The target is an N-acetyltransferase from Eubacteriales bacteria, and the binder is a nanobody, a single antibody domain with three binding loops called CDR1, CDR2 and CDR3.

Target sequence: MKDIIYKNVPIITKRLCIKKITADELILIREETKYEEFYKMTCRPIFKMDKNELEEFYKNMIQKENTVIFSITRIEDGALIGKVSFNDYNPRNNSMELGYYIIPRYRKNGYMSEALTNLFNVLFGIIRINKIYAQTASFNAQSIGLLKKMNFKKDAILRDHHELDGKLYDEYIFSVLYKEWECFKS

Starting nanobody: QVQLQESGGGLVQPGGSLRLSCAASGYTSGGYLDNWVRQAPGEGREWVSGISSKKGKTYYADSVKGRFTIARDNVKNTLYLLMDSLKSDDTAVYYCARAVANTTSTYGVLYWGQGTQVTVSS

A model of the two together, with the target as the first chain:
Amino acid sequence: MKDIIYKNVPIITKRLCIKKITADELILIREETKYEEFYKMTCRPIFKMDKNELEEFYKNMIQKENTVIFSITRIEDGALIGKVSFNDYNPRNNSMELGYYIIPRYRKNGYMSEALTNLFNVLFGIIRINKIYAQTASFNAQSIGLLKKMNFKKDAILRDHHELDGKLYDEYIFSVLYKEWECFKS
Amino acid sequence: QVQLQESGGGLVQPGGSLRLSCAASGYTSGGYLDNWVRQAPGEGREWVSGISSKKGKTYYADSVKGRFTIARDNVKNTLYLLMDSLKSDDTAVYYCARAVANTTSTYGVLYWGQGTQVTVSS
Repeated sequence: MKDIIYKNVPIITKRLCIKKITADELILIREETKYEEFYKMTCRPIFKMDKNELEEFYKNMIQKENTVIFSITRIEDGALIGKVSFNDYNPRNNSMELGYYIIPRYRKNGYMSEALTNLFNVLFGIIRINKIYAQTASFNAQSIGLLKKMNFKKDAILRDHHELDGKLYDEYIFSVLYKEWECFKS
Repeated sequence: QVQLQESGGGLVQPGGSLRLSCAASGYTSGGYLDNWVRQAPGEGREWVSGISSKKGKTYYADSVKGRFTIARDNVKNTLYLLMDSLKSDDTAVYYCARAVANTTSTYGVLYWGQGTQVTVSS
């Protein structure tokens, strides 16, 4: 599965080059992200790592058999825009979890919707996966907006699932199915 | 229209070095990304390295970082890949490819060369 997906890179969109991510690119994205922003993006414990530990951590992440991670680079100037990951591939259900991140200065340019449209052509169109799902905090209006723009439907609400600054928030699960993607494509 | 022509492939021993060249002809307006991509026998394509036209920012796959160097001579319109400390795993056909943004279409354009064979064996 993973090798077949990566056979399709580099993917060239109107403005973007999408390819397998490198550990250096993951480190650069991490360095471009302020701690406060990173803290809001995840509900999981955050562990401090030096650069060598972080490089090893990312190399191991890239090598996980159930995970593919793409870098998003702007063709015009070579700028690293962000990343898209598809995690926790389940071969029984033929499903994956979407994660994505855009470096703040590149937001609000339609880059992530452009990238996801082209990546879904691979995952749904070539690989024929059944379902892509994503989790996001109820307070993450930008992420919710993007998922709705990409025609995801809200499947679930996980109550009090995301702690931020001593308060508990709901976490949403959004999904898009092969049948839905196929309908919207035509 | 862009045409790309690779050269410099050959047979080399493990630990050896090679320099690949990719001569580009034709005009490319605006920014573009030049890339090396390789394909081993019976395997899928593997992106190896890239360089941006405007700022010369370089990128390397984890498998080649520290051993390969990408460079571009803008006067000669030629892309290079300097390969050091070659391993048997580096045996592949190496292609240069140019990614160009397309402002008049939904899709960008990717130009490919014909490839050059690199064989690392004792």

Residues are numbered sequentially along each chain, not by an antibody scheme. The site on the target combines a hydrophobic patch (I12, C17 and I75), accessible backbone at T13, K14 and G78, and acidic residues such as D24 and E76.

In the starting design, the nanobody's L33, A99, A101 and L110 cover the patch, while its N102 and G108 form backbone hydrogen bonds with target K14 and T13. Binder G31 and K54 engage target E76, and binder Y59 reaches target G78. The framework residues W47, D62 and K65 meet the target between K19 and D24.

Every structure and effect on binding described here is a computed estimate, and none has been measured. Each mutant is made from, and compared with, the working design: the best so far, initially the starting nanobody.

## Mutant 1: G31Y

G31Y, in CDR1, is predicted to weaken binding and is not kept. The backbone of G31 hydrogen-bonds to target E76, whereas the tyrosine mutant cannot be placed reliably on the target. The loop may need glycine's flexibility, or may lack room for a ring.

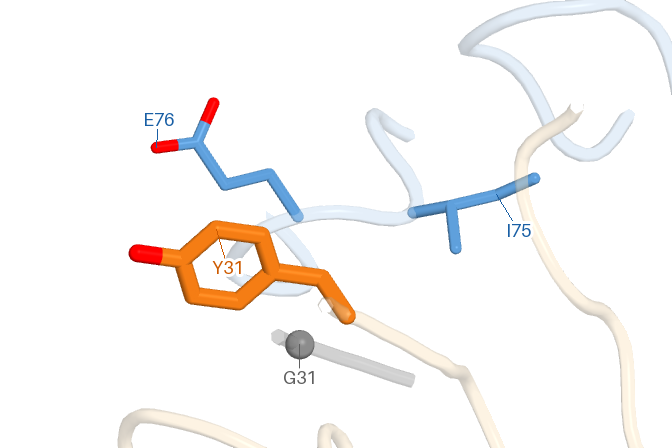
G31Y beside target I75 and E76, with the old side chain in gray, the new one in orange and target residues in blue. Dashes in these pictures mark polar contacts in a single prediction; the text follows the consensus of the predictions, so the two can differ.

## Mutant 2: G108W

With G108W in CDR3, predicted binding is far weaker, so the glycine stays. G108 pairs its backbone with that of target T13, and with tryptophan there is no dependable model of the complex. Such pairing brings two chains close together, probably too close for so large a side chain.

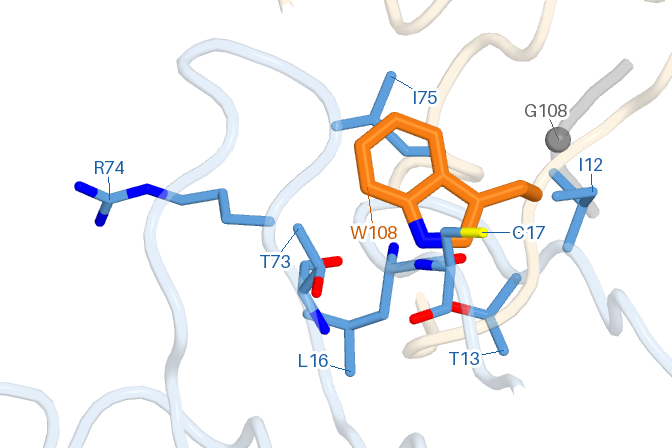
G108W laid onto the earlier design's pose, near target I12, T13, C17 and I75.

## Mutant 3: T106E

T106E, also in CDR3, leaves predicted binding about the same, and the working design keeps T106. Threonine only grazes target T13 and K14, and glutamate only grazes K14. No salt bridge appears: an opposite charge nearby does not guarantee a useful interaction.

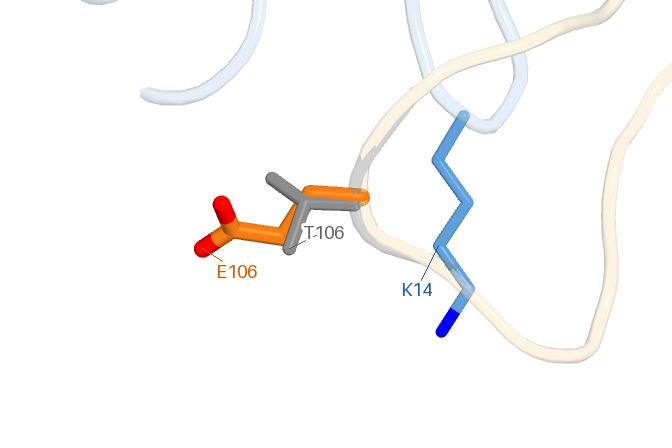
T106E beside target K14.

## Mutant 4: L33E/L110V

L33E/L110V underperforms heavily in silico and is dropped. In the working design, L33 of CDR1 rests against target C17 and I75, and L110 of CDR3 against I12. The mutant's position on the target is uncertain. Burying a carboxylate in a hydrophobic patch is usually costly, and valine may be too short to reach I12, but the two effects cannot be separated.

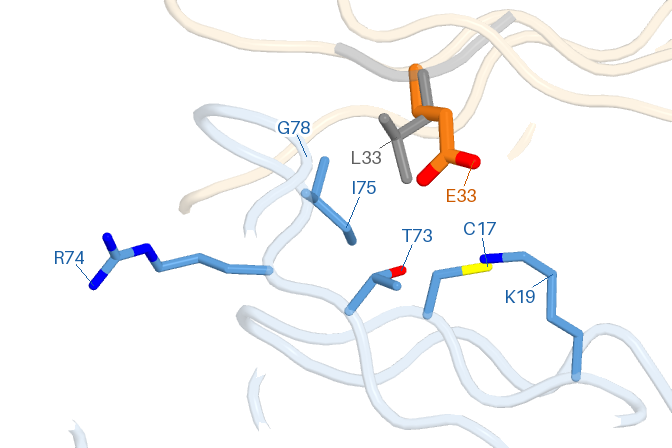
L33E among target residues including C17, T73, I75 and G78.

## Mutant 5: G108A

G108A is predicted to diminish binding sharply and is rejected. The backbone pairing with target T13 again gives way to an unreliable model. Alanine adds only a methyl group, which suggests that this position has no spare room or needs a backbone shape that glycine adopts most easily.

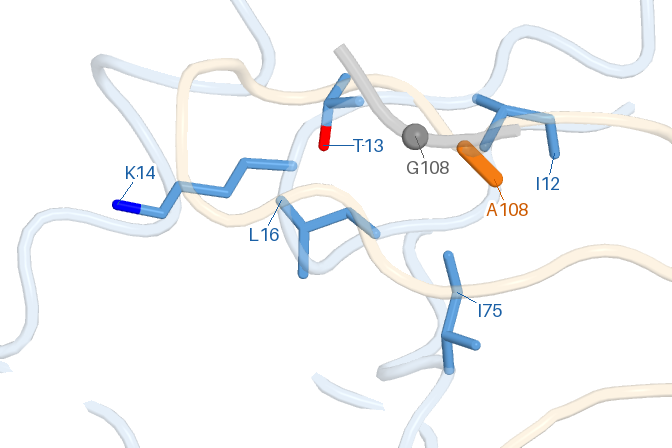
G108A superimposed on the earlier design's pose, near target I12, T13 and K14.

## Mutant 6: Y107Q

Y107Q, in CDR3, is predicted to boost binding greatly, and this mutant becomes the working design. Tyrosine makes only glancing contact with target T13, K14, N118 and N121, and glutamine sits just as lightly against I12, T13, K14 and N118. Elsewhere, binder A99 gains contact with target I75. The slimmer side chain may let CDR3 settle onto the patch, although the contacts hardly explain so large a gain.

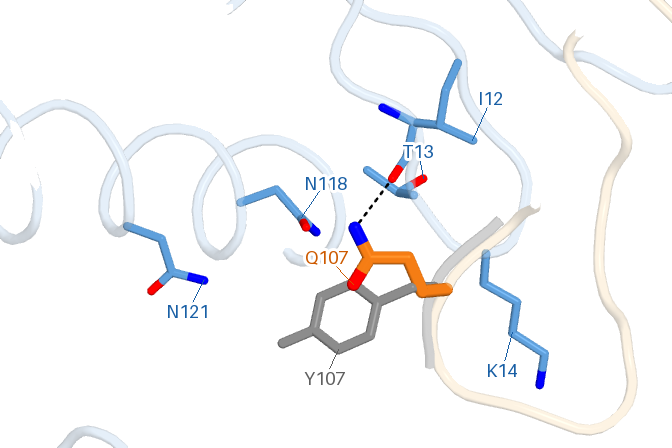
Y107Q with target I12, T13, K14, N118 and N121.

## Mutant 7: S52H

S52H, in CDR2, underperforms in silico and is set aside. Serine merely brushes target D77 and G78, while histidine presses against both and hydrogen-bonds to the backbone from I75 through G78. However, binder L33 and A99 both lose contact with target I75. The ring may wedge the nanobody away from the hydrophobic patch, so a change is best judged across the whole interface.

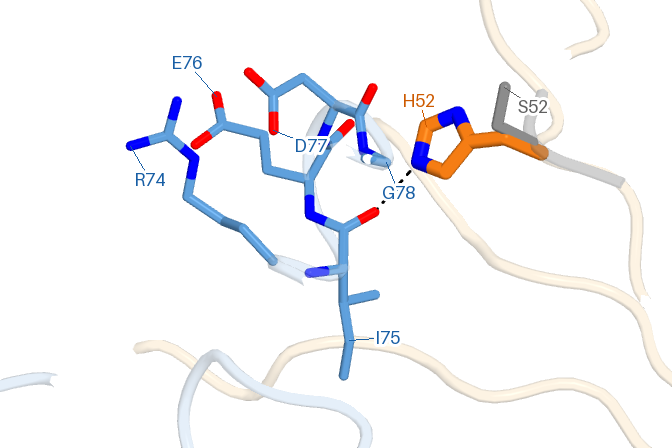
S52H beside the target stretch from R74 to G78.

## Mutant 8: L33V/G108N

Predicted binding is much weaker with L33V/G108N, and neither change is kept. L33 normally touches target C17 and I75, and G108 pairs with T13, but this mutant has no trustworthy placement. Given the earlier replacements of G108, losing the glycine could be explanation enough, leaving the effect of valine unknown.

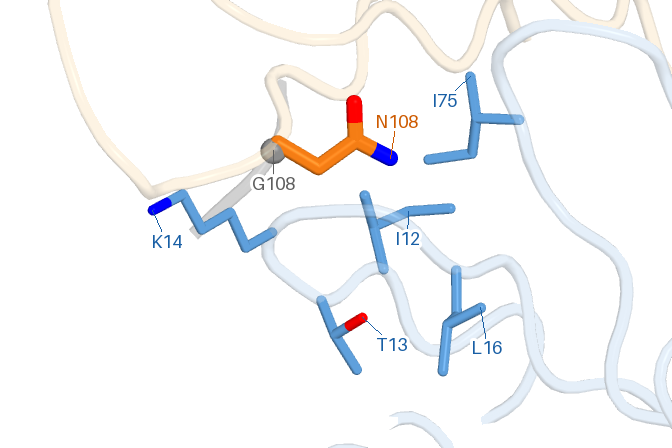
G108N laid onto the earlier design's pose, with target I12, T13, K14, L16 and I75.

## Mutant 9: N102S

N102S, in CDR3, is predicted to strengthen binding and joins Y107Q in the working design. Both residues make the same backbone-to-backbone hydrogen bond with target K14, so the contacts do not explain the gain. The smaller serine may simply suit the loop's shape better.

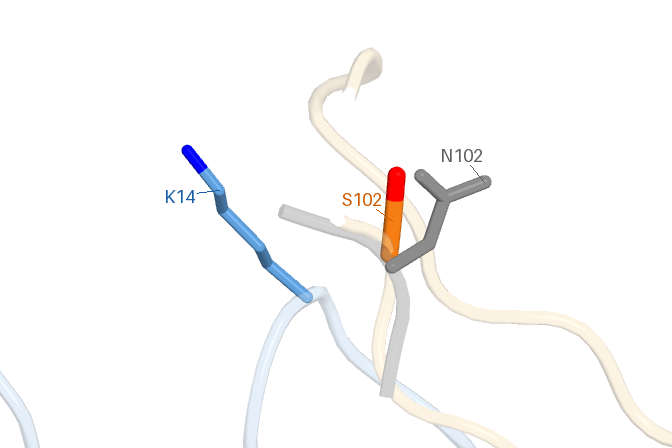
N102S beside target K14.

## Mutant 10: L33M/K57R

L33M/K57R outperforms the working design in silico, and both changes are carried forward. Methionine keeps the contact with target I75 and exchanges C17 for G78. In CDR2, K57 only skims target D77, G78 and A79, whereas arginine forms a salt bridge with D77, hydrogen-bonds to its backbone and lies against G78 and A79.

Binder S52 also gains a hydrogen bond to the D77 backbone, and binder Y59 settles against target E25 and T73. Arginine's broad, charged tip can donate several hydrogen bonds, which plausibly suits this acidic loop, though either change could account for the gain.

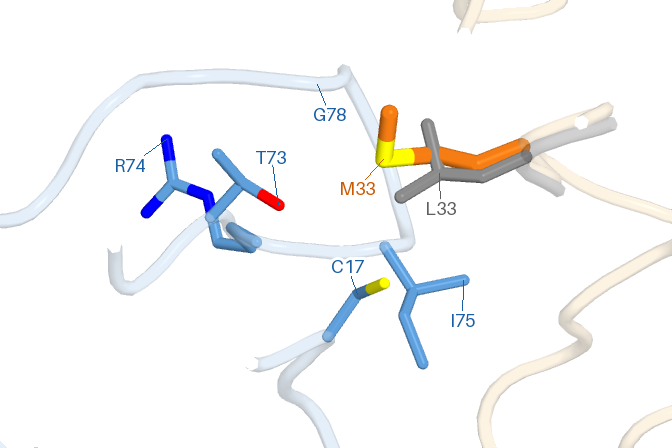
L33M with target C17, T73, R74, I75 and G78.

## Mutant 11: Y32G

Y32G, in CDR1, is predicted to weaken binding severely, so Y32 remains. Both residues have only marginal contact with target I75 and E76. Their neighbours suffer, however: G31 loses its hydrogen bond to target E76, and M33 its contact with target G78. The tyrosine probably helps hold CDR1 in shape, a job that flexible glycine would do poorly.

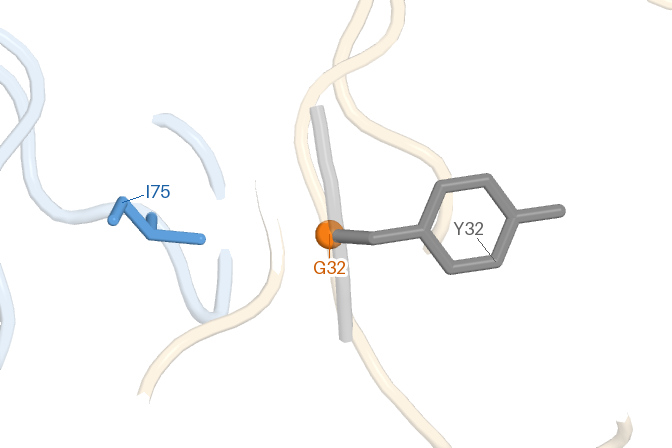
Y32G near target I75.

## Mutant 12: G108L

G108L underperforms by a wide margin in silico and is discarded. Where glycine pairs with the backbone of target T13, leucine leaves the complex without a reliable arrangement. Even beside a hydrophobic patch, a hydrophobic side chain seems unable to replace this glycine.

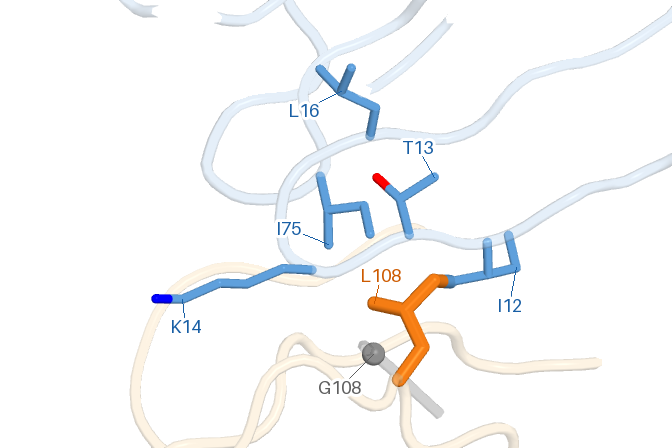
G108L with target I12, T13, K14, L16 and I75.

## Mutant 13: Y32I/V100L

Y32I/V100L is predicted to diminish binding greatly, and the working design is unchanged. Y32 sits at the fringe of target I75 and E76, and V100 of CDR3 at the fringe of I75. The mutant cannot be positioned with confidence. The result fits a structural role for Y32, although V100L may also contribute.

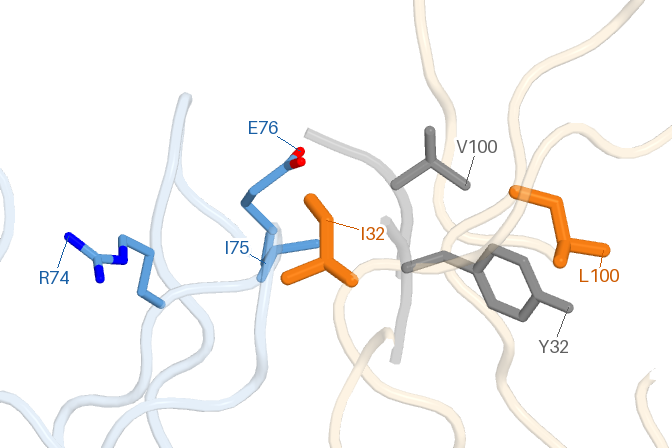
Y32I/V100L superimposed on the earlier design's pose, near target R74, I75 and E76.

## Mutant 14: S52A/Y59F

With S52A/Y59F in CDR2, predicted binding is weaker, and the pair is not adopted. Each change removes a hydroxyl group. Alanine loses serine's hydrogen bond to the backbone of target D77. Phenylalanine touches target G78 but loses tyrosine's hydrogen bond to it, along with the contacts to E25 and T73.

Binder R57 also loses its salt bridge and hydrogen bond with D77, and binder M33 parts from G78. One or both hydroxyls may therefore align the nanobody along this target loop.

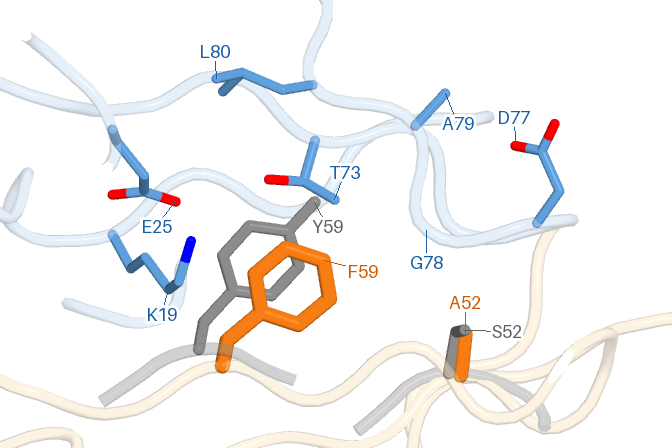
S52A/Y59F with target residues including E25, T73, D77 and G78.

## Mutant 15: K54N/Y59K

K54N/Y59K, also in CDR2, is predicted to weaken binding drastically and is left behind. Asparagine rests against target D77 but cannot replace the salt bridge from K54 to E76. Lysine at 59 only brushes target E25, G78 and L80, without tyrosine's close fit or hydrogen bond.

Binder G31 and R57 lose their hydrogen bonds to target E76 and D77, respectively, and binder M33 loses contact with G78. The hold on the whole loop appears to loosen, though each change's share is unknown.

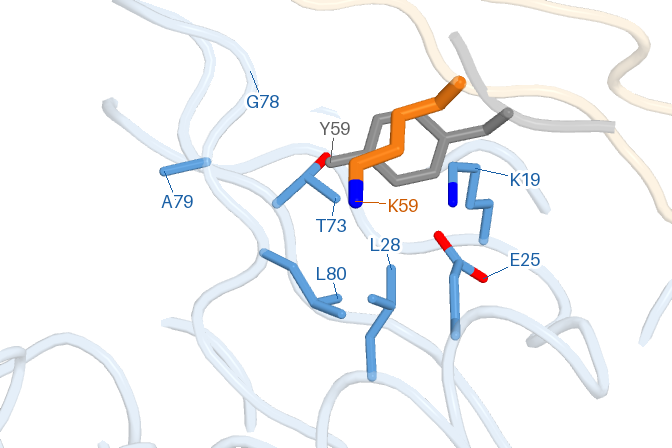
Y59K with target residues including E25, T73, G78 and L80.

## Mutant 16: M33F/V109Q

M33F/V109Q is predicted to boost binding, and both changes enter the working design. Phenylalanine retains methionine's contacts with target I75 and G78 and adds C17 and T73, while binder Y59 gives up T73. In CDR3, position 109 only grazes target I12 with either side chain. Fuller coverage of the patch by the flat aromatic ring is a plausible explanation, but neither change is tested alone.

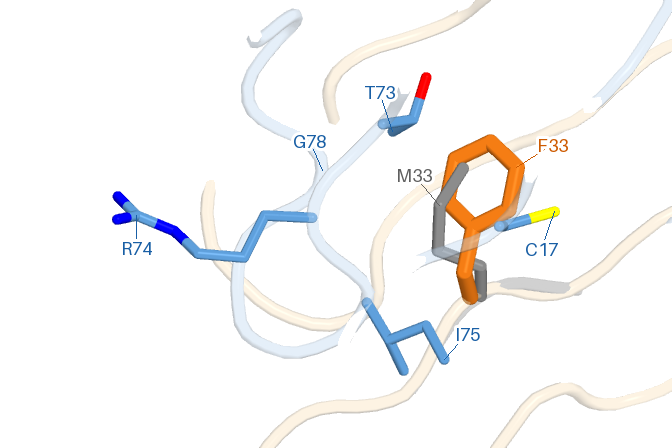
M33F with target C17, T73, R74, I75 and G78.

## The final design

The best design overall carries L33F/K57R/N102S/Y107Q/V109Q relative to the start. Its predicted binding is far stronger, and its interface is modelled with confidence. In this model, Q107 hydrogen-bonds to target N118 and to the backbone of I12.

Final nanobody: QVQLQESGGGLVQPGGSLRLSCAASGYTSGGYFDNWVRQAPGEGREWVSGISSKKGRTYYADSVKGRFTIARDNVKNTLYLLMDSLKSDDTAVYYCARAVASTTSTQGQLYWGQGTQVTVSS

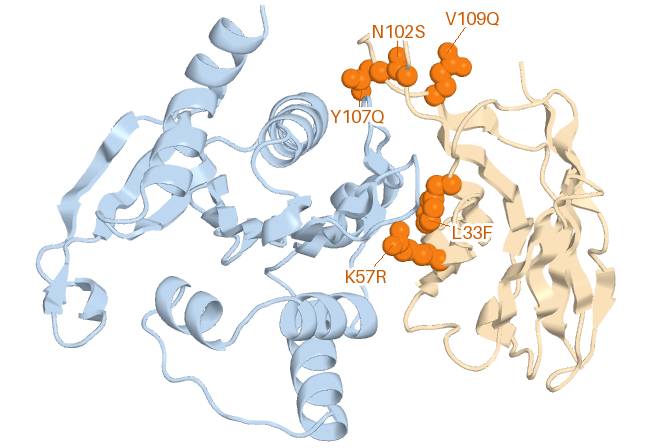
The whole final complex, with the target in pale blue, the binder in pale orange and side chains that differ from the start as orange spheres.

## What this target wants from a binder

The predictions favor nonpolar cover for target I12, C17 and I75, supplied by binder A99, A101, L110 and a large hydrophobic residue at 33, where the best design has phenylalanine. Beside this patch, binder positions 102 and 108 pair with the target backbone. Glycine is favored at 108, serine over asparagine at 102, and glutamine over tyrosine at 107.

Along the target's acidic loop, the favored designs place the positive K54 and R57 against E76 and D77, and keep the hydroxyl-bearing S52 and Y59 for hydrogen bonds to the target backbone. Framework W47, D62 and K65 complete the modelled interface, though no mutant tests them.

The predictions argue against replacing G108, removing the Y32 ring, or adding a ring at 31 or 52. More tentatively, because the evidence comes from paired changes, they disfavor a negative charge at 33 and the loss of the K54 charge or the hydroxyls at 52 and 59. New polar contacts appear to be a poor trade when they cost the binder its close fit against target I75.